# Reading a nanobody interface on ribonuclease VapC

The starting design was a nanobody with all three CDR loops set against a largely helical face of the bacterial ribonuclease VapC. Every structure and binding effect described here was predicted by computer, not measured in a lab.

Target sequence: MIVIDSSAVVAILEREDDSALYARVIQDADDLTMSAVNAHECAVVLRRRRGPEGERILWLFLTDNGVQILPFDEEQARRASEAFGKYGKGIDAKARLNLADCAAYALAKSLSAPLLFKGDDFIHTDIEVAAR

Starting nanobody: QVQLQESGGGLVQPGGSLRLSCAASGSGTIFYEMGWYRQAPGKQRELVAAITIFGSANYADSVKGRFTISRDNAKNTVYLQMNSLKPEDTAVYYCTAEGLLTGTEYWGQGTQVTVSS

Structure prediction before any mutation:
């Protein structure tokens, strides 16, 4: 089981230089999960970059790959708030997690699952990183 | 298993038009790029046109302005509108598709296009 941050999905759909790494992890994982917050974030990003078709392709990608979108309920909100208190932008100079990052973190911690992401957002946290 | 099926080939007079179609069947695979290659007898296979899932198209210089590639992402189908056909366009036309997630390249069986007086 892995949790997917929006940054990895966007990297795949936009064919960024390192997209093959994230695609391999998705292909090899038994179970794929994503916070509803990160799914919404992906949809907004793709719609802004590629119009309504970009958003449609996002939902198709998540469905065809069997990504389970999990709700952002009160328990998740409390975990995300705790994560912000430790690693949040304006609190931790290195991690600098934003609202959506904290949602991905909260889901990964609640499932005891590694997180798949692009970039430096999470490397200064205690999150387990999905395969290298 | 992904299969690509071309259609719309045939015999046409110079200056005529044909529309090729290629439908992907099998799994719900998402293709980043779909396109067309062609091979004339005794020649190497060459790119004709390709189009990304977001609609960015590229063409061989020899077909620019005469051929138009398009795709229907919902149907996993790519089209090649071929106008102002010349005898030099005579070839077997192969559909191709590249899987978004896997990078795997799929090829159709080919369809014959013959431009002859």
């Amino acid at each position: 089981m892995i949790v997917i941050d929006s940054s990895a999905v966007v990297a795949i759909l936009e064919r960024e230089d390192d997209s093959a790494l994230y695609a391999r992890v998705i292909q090899d994982a038994d179970d794929l999960t994503m916070s509803a917050v990160n799914a919404h974030e992906c949809a907004v990003v793709l719609r802004r970059r590629r119009g309504p078709e970009g958003e449609r392709i996002l939902w198709l990608f998540l469905t065809d790959n069997g990504v389970q979108i999990l709700p952002f309920d009160e328990e998740q909100a409390r975990r995300a708030s705790e994560a912000f208190g430790k690693y949040g932008k304006g609190i931790d100079a290195k991690a600098r997690l934003n609202l959506a990052d904290c949602a991905a973190y909260a889901l990964a911690k609640s499932l005891s699952a590694p997180l798949l992401f692009k970039g430096d957002d999470f490397i200064h946290t205690d999150i387990e990183v999905a395969a290298r | 298993q992904v299969q690509l099926q071309e259609s719309g080939g045939g015999l046409v007079q110079p200056g005529g038009s044909l529309r090729l179609s290629c439908a992907a069947s099998g799994s719900g695979t998402i293709f980043y790029e779909m396109g067309w290659y062609r091979q004339a007898p005794g020649k190497q296979r060459e790119l004709v046109a390709a189009i990304t899932i977001f609609g960015s198209a590229n063409y061989a210089d020899s077909v620019k302005g005469r051929f138009t590639i398009s795709r229907d992402n919902a149907k996993n189908t790519v089209y090649l509108q071929m106008n102002s056909l010349k005898p030099e366009d005579t070839a077997v036309y192969y559909c191709t598709a590249e899987g978004l997630l896997t990078g795997t390249e799929y090829w159709g069986q080919g369809t014959q296009v013959t431009v002859s007086s």

Numbering runs sequentially along each chain, without an antibody scheme. In CDR1, Ile30 rested on target Leu60, Phe61 and Asp64, and Tyr32 on target Arg15. In CDR2, Ile53 and Phe54 met target Ile57, while framework Asn73 hydrogen-bonded to target Glu53. In CDR3, Glu98 formed a salt bridge with target Arg15, and Leu100 and Leu101 lay against a hydrophobic patch around target Phe61.

## The loops facing target Ile57 and Arg15

Trial 1 combined G28E, F54S and L100F, and predicted binding was lower. Binder Gly28 had grazed target Asp64, Phe54 had nestled among target Leu13, Leu46, Arg50, Gly54 and Ile57, and Leu100 had touched target Ile12 and Phe61. The variant could not be placed reliably. Shrinking a well-surrounded ring to serine was a plausible cause, but the mutations were not separated.

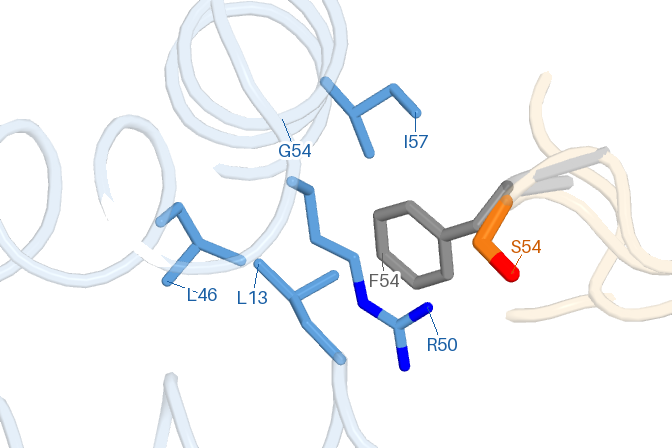
F54S laid onto the earlier pose near target Leu13, Leu46 and Ile57, with the old side chain gray, the new one orange and target residues blue. Only one of the repeated predictions is pictured each time, with dashes for its possible hydrogen bonds; only those that persist from model to model count as bonds in the text.

In trial 2, the Y32H variant performed on par with the running best in the predictions. Histidine leaned on target Arg15 as tyrosine had, suggesting that either flat ring could serve. The mutation was not kept.

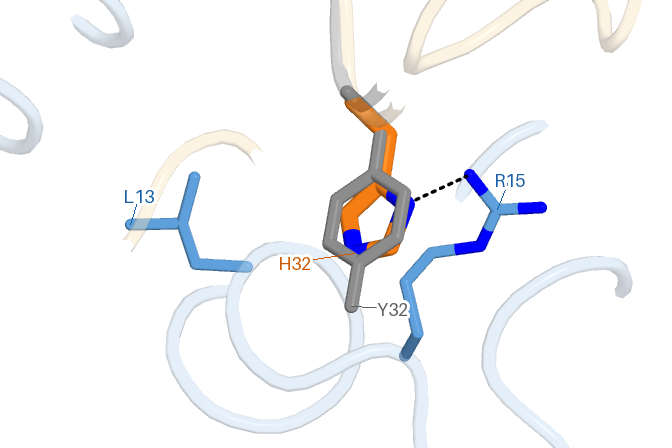
Y32H beside target Leu13 and Arg15.

Trial 3 paired I53R with F54L, which appeared to impair modelled binding. Both original residues had touched target Ile57, and no dependable pose emerged without them. A charge beside that nonpolar side chain, the loss of the ring, or both could have been responsible.

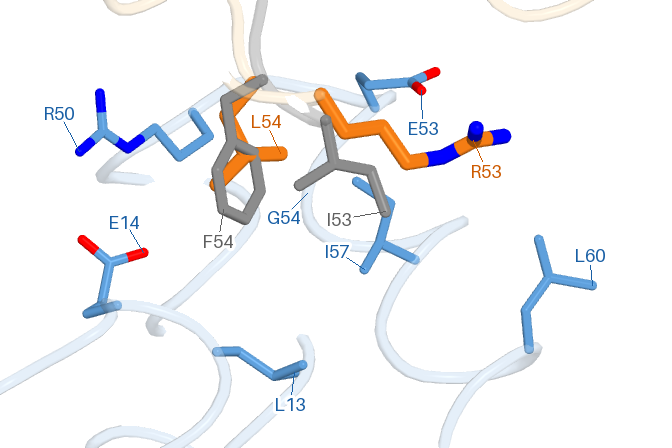
F54L and I53R near target Arg50, Glu53, Ile57 and Leu60.

In trial 4, G28D, Y32R and E98S together were expected to weaken binding. The new contacts were uncertain, but the mutations removed the salt-bridge partner of target Arg15, put a positive charge beside it, and brought an acid near target Asp64. Poorly matched charges were a reasonable suspect.

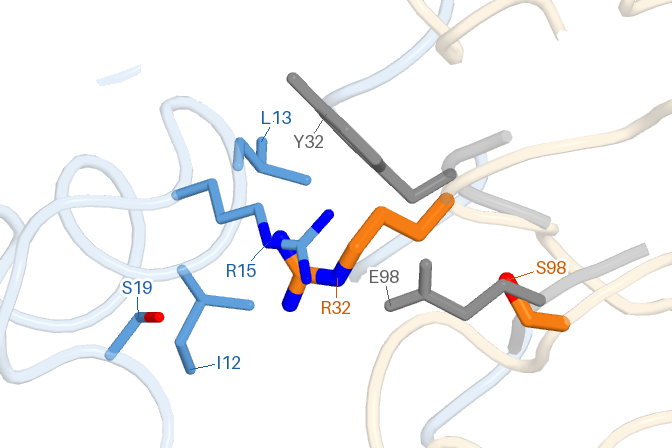
Y32R and E98S around target Arg15 and Ser19.

For F54Q alone, in trial 5, computed binding was lower. The ring's broad contact, from target Leu13 to Ile57, gave way to an unresolved pose, so a flexible, polar amide seemed a poor substitute. The starting design remained the running best.

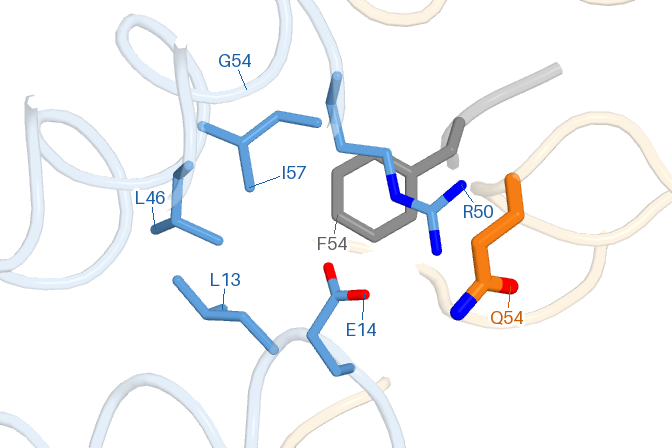
F54Q among target Leu13, Leu46, Arg50 and Ile57.

## CDR2 positions 52 and 54

In trial 6, the T52K variant was predicted to perform far better than the running best, and it took over that role. Neither threonine nor lysine made a lasting target contact. Elsewhere, binder Asn73 gained contact with target Ile57, and binder Gly99 and Leu100 gained backbone hydrogen bonds to target Arg15. The lysine may have changed how the loops sat, though the contacts did not show how.

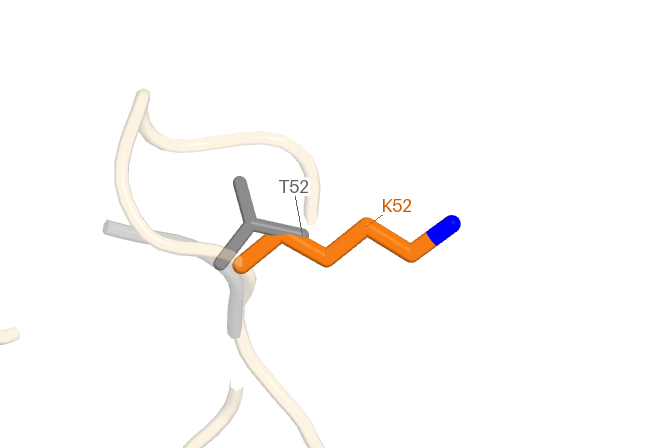
T52K, with no target residue close enough to draw.

Trial 7, F54R, appeared to impair predicted binding severely. In the running best, binder Phe54 lay against target Arg50, Gly54 and Ile57, whereas the variant found no convincing placement. Arginine probably brought an unwelcome charge near target Arg50 while giving up nonpolar contact.

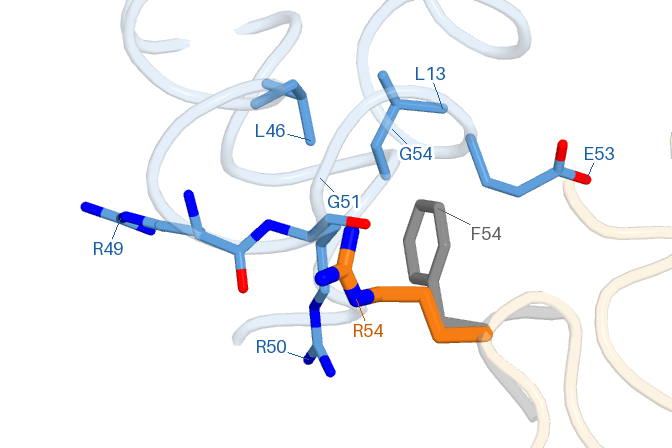
F54R laid onto the earlier pose, near target Leu46, Arg49, Arg50 and Gly54.

F54H, in trial 8, was expected to weaken binding greatly, and its pose was also uncertain. Histidine is aromatic, but smaller and more polar than phenylalanine. A helical glycine such as target Gly54 leaves room for a ring to lie close, and this spot seemed to need a hydrophobic one. Binder Phe54 stayed.

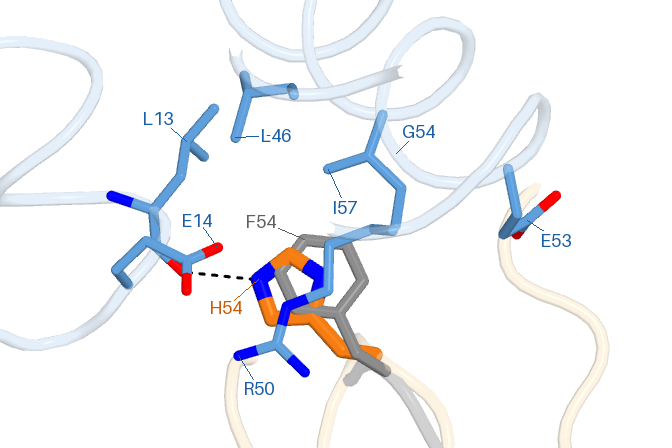
F54H beside target Arg50, Gly54 and Ile57.

## CDR3 and the interface rim

For T29G, F31I and G99L together, in trial 9, predicted binding was higher, and all were carried forward. Binder position 29 still only brushed target Asp64, position 31 still lacked a consistent contact, and Leu99 kept the backbone hydrogen bond to target Arg15. Binder Asn73 even lost its contact with target Ile57. The contacts did not explain the gain, although adding or removing glycine can change a loop's preferred shape.

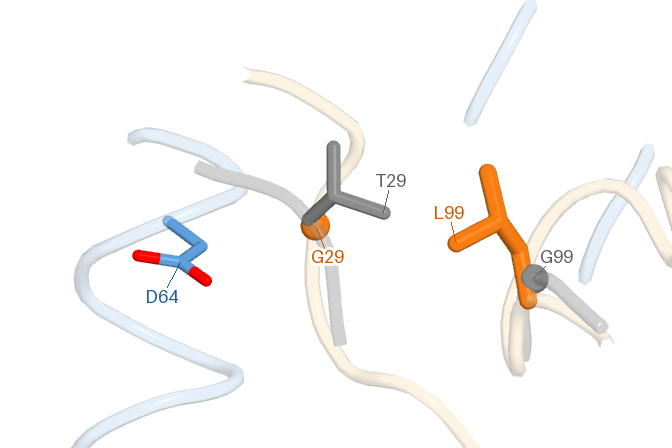
G99L and T29G, shown with target Asp64.

In trial 10, the variant with L100F and G103A performed far worse than the running best in the modelling. Binder Phe100 kept its contacts with target Ile12, Leu13 and Arg15 but lost Phe61, and Ala103 lost glycine's faint touch on target Arg15. Binder Phe54 picked up target Glu53, while Leu101 lost its backbone hydrogen bond to target Gln27. The bulkier ring may have shifted CDR3, but G103A could have contributed.

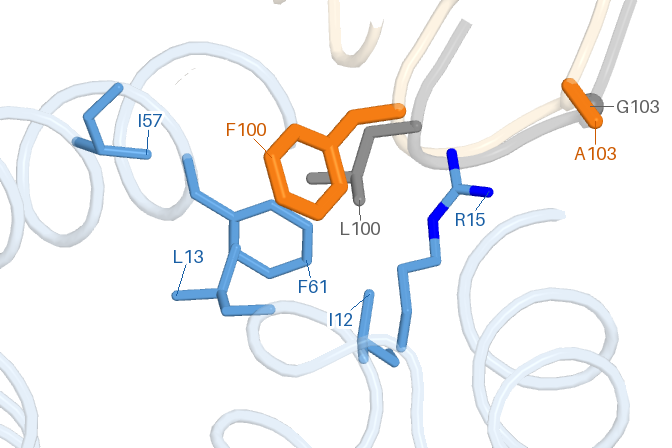
L100F and G103A near target Ile12, Leu13, Arg15 and Phe61.

Trial 11 introduced S56E and E105V, which appeared to improve computed binding and joined the running best. Neither position engaged the target consistently before or after, so the contacts offered no explanation, and neither mutation could be credited alone.

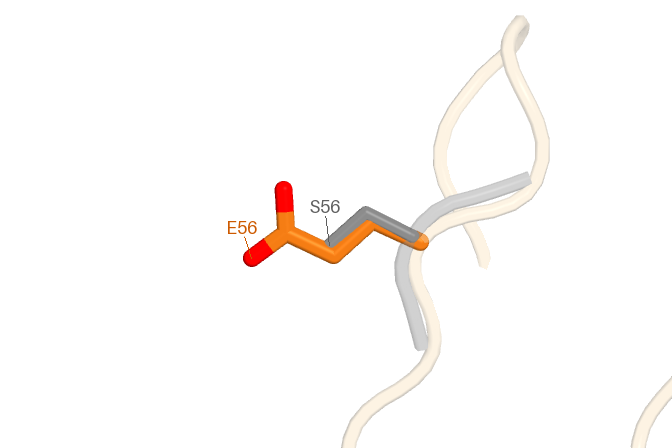
S56E, with no target residue within drawing distance.

## The surface around target Arg15 and Phe61

In trial 12, E98D with L100R was expected to weaken binding sharply, and no trustworthy pose was found. Aspartate kept the charge that had paired with target Arg15 but had less reach. Arginine put a charge where binder Leu100 had met target Ile12, Leu13 and Phe61. Either change could have unseated the loop.

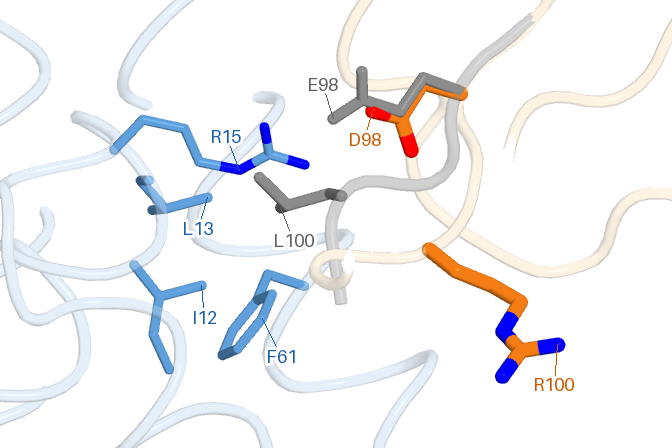
L100R and E98D laid onto the earlier pose, near target Ile12, Leu13, Arg15 and Phe61.

For L101G, in trial 13, predicted binding was much lower. Leucine had fitted against target Ala23, Ile26, Gln27 and Phe61, with a backbone hydrogen bond to Gln27, whereas glycine merely skimmed target Ala20 and Ala23. Binder Leu99 and Leu100 also lost their backbone hydrogen bonds to target Arg15, and Phe54 lost target Leu46. Such widespread losses suggested that Leu101 anchored more than its own patch.

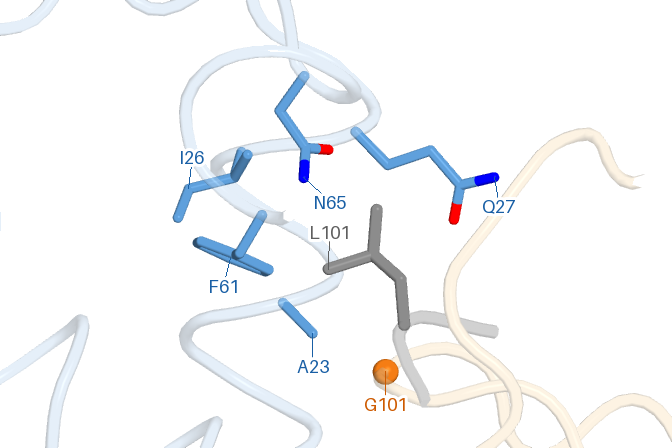
L101G facing target Ala23, Ile26, Gln27 and Phe61.

In trial 14, the L100Q variant was predicted to perform worse than the running best. Glutamine hydrogen-bonded to the backbone of target Ile12 and kept the Leu13 and Arg15 contacts. However, the nonpolar contact with target Ile12 and Phe61 disappeared, and binder Phe54 lost target Leu46. The new hydrogen bond apparently did not repay the lost hydrophobic fit.

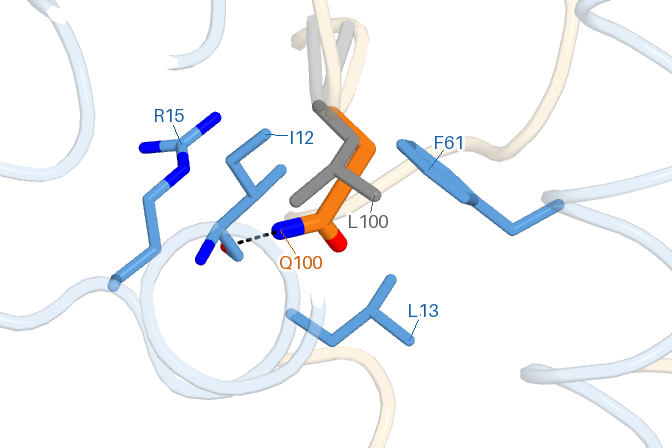
L100Q among target Ile12, Leu13, Arg15 and Phe61.

Trial 15, Y32D with E98W, appeared to impair modelled binding heavily. Binder Asp32 stayed against target Arg15 and took over the salt bridge, but Trp98 found no stable partner, and Leu99 lost its backbone hydrogen bond to that arginine. A salt bridge from CDR1 seemed unable to replace the original arrangement, at least with a bulky tryptophan in CDR3.

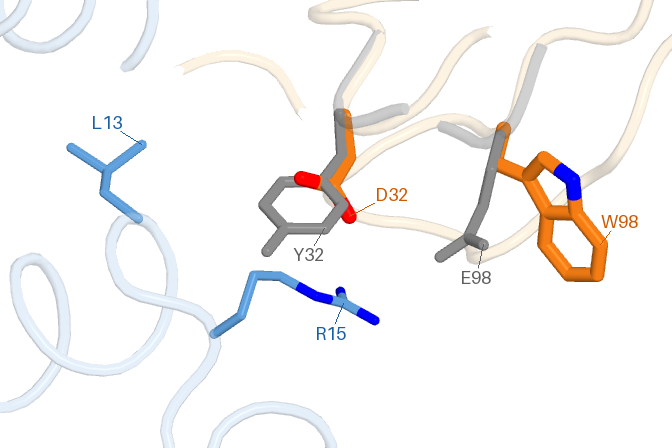
Y32D and E98W beside target Leu13 and Arg15.

In trial 16, G29A, E98A and L101D together were expected to weaken binding by a wide margin, and the pose was unresolved. Binder Gly29 had made only glancing contact with target Asp64. The likelier causes were losing the salt bridge to target Arg15 and putting a carboxylate into the hydrophobic site that binder Leu101 had filled.

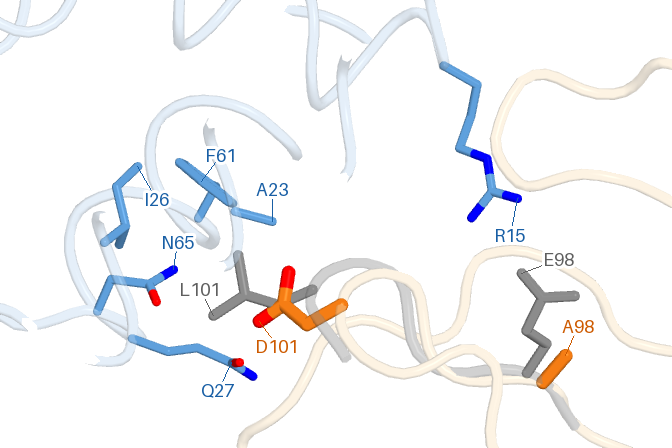
L101D and E98A near target Arg15, Ala23, Ile26 and Phe61.

## What this VapC surface wants

The overall best was the trial 11 design, carrying T29G, F31I, T52K, S56E, G99L and E105V. It was predicted to bind far better than the start, with a confidently modelled interface.

Final nanobody: QVQLQESGGGLVQPGGSLRLSCAASGSGGIIYEMGWYRQAPGKQRELVAAIKIFGEANYADSVKGRFTISRDNAKNTVYLQMNSLKPEDTAVYYCTAELLLTGTVYWGQGTQVTVSS

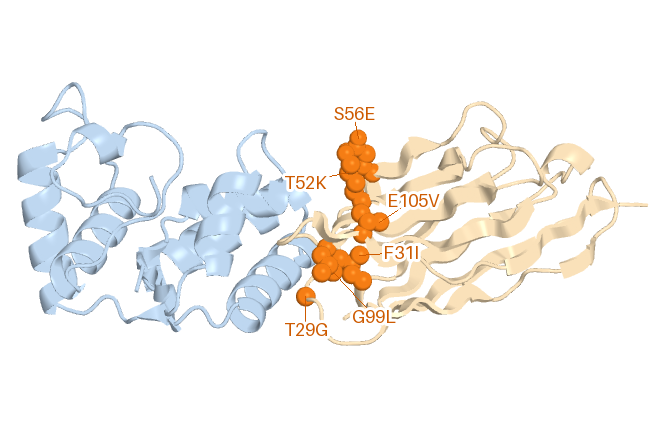
The final complex, with the target pale blue, the binder pale orange and the side chains that differ from the start as orange spheres.

The predictions favored keeping the binder's hydrophobic anchors: phenylalanine at 54 against target Leu46, Arg50, Gly54 and Ile57, leucine at 100 against target Ile12, Leu13 and Phe61, and leucine at 101 against target Ala23, Ile26, Gln27 and Phe61. Binder Ile30 and Ile53 extended that nonpolar surface, and Asn73 hydrogen-bonded to target Glu53.

Around target Arg15, they favored a ring at binder position 32, backbone hydrogen bonds from 99 and 100, and glutamate at 98, although Glu98 was never mutated alone. They disfavored polar or charged replacements for the anchors, glycine at 101 and, less certainly, a larger ring at 100. The predicted gains came from side chains with little or no target contact, most clearly Lys52, while the anchors were left intact.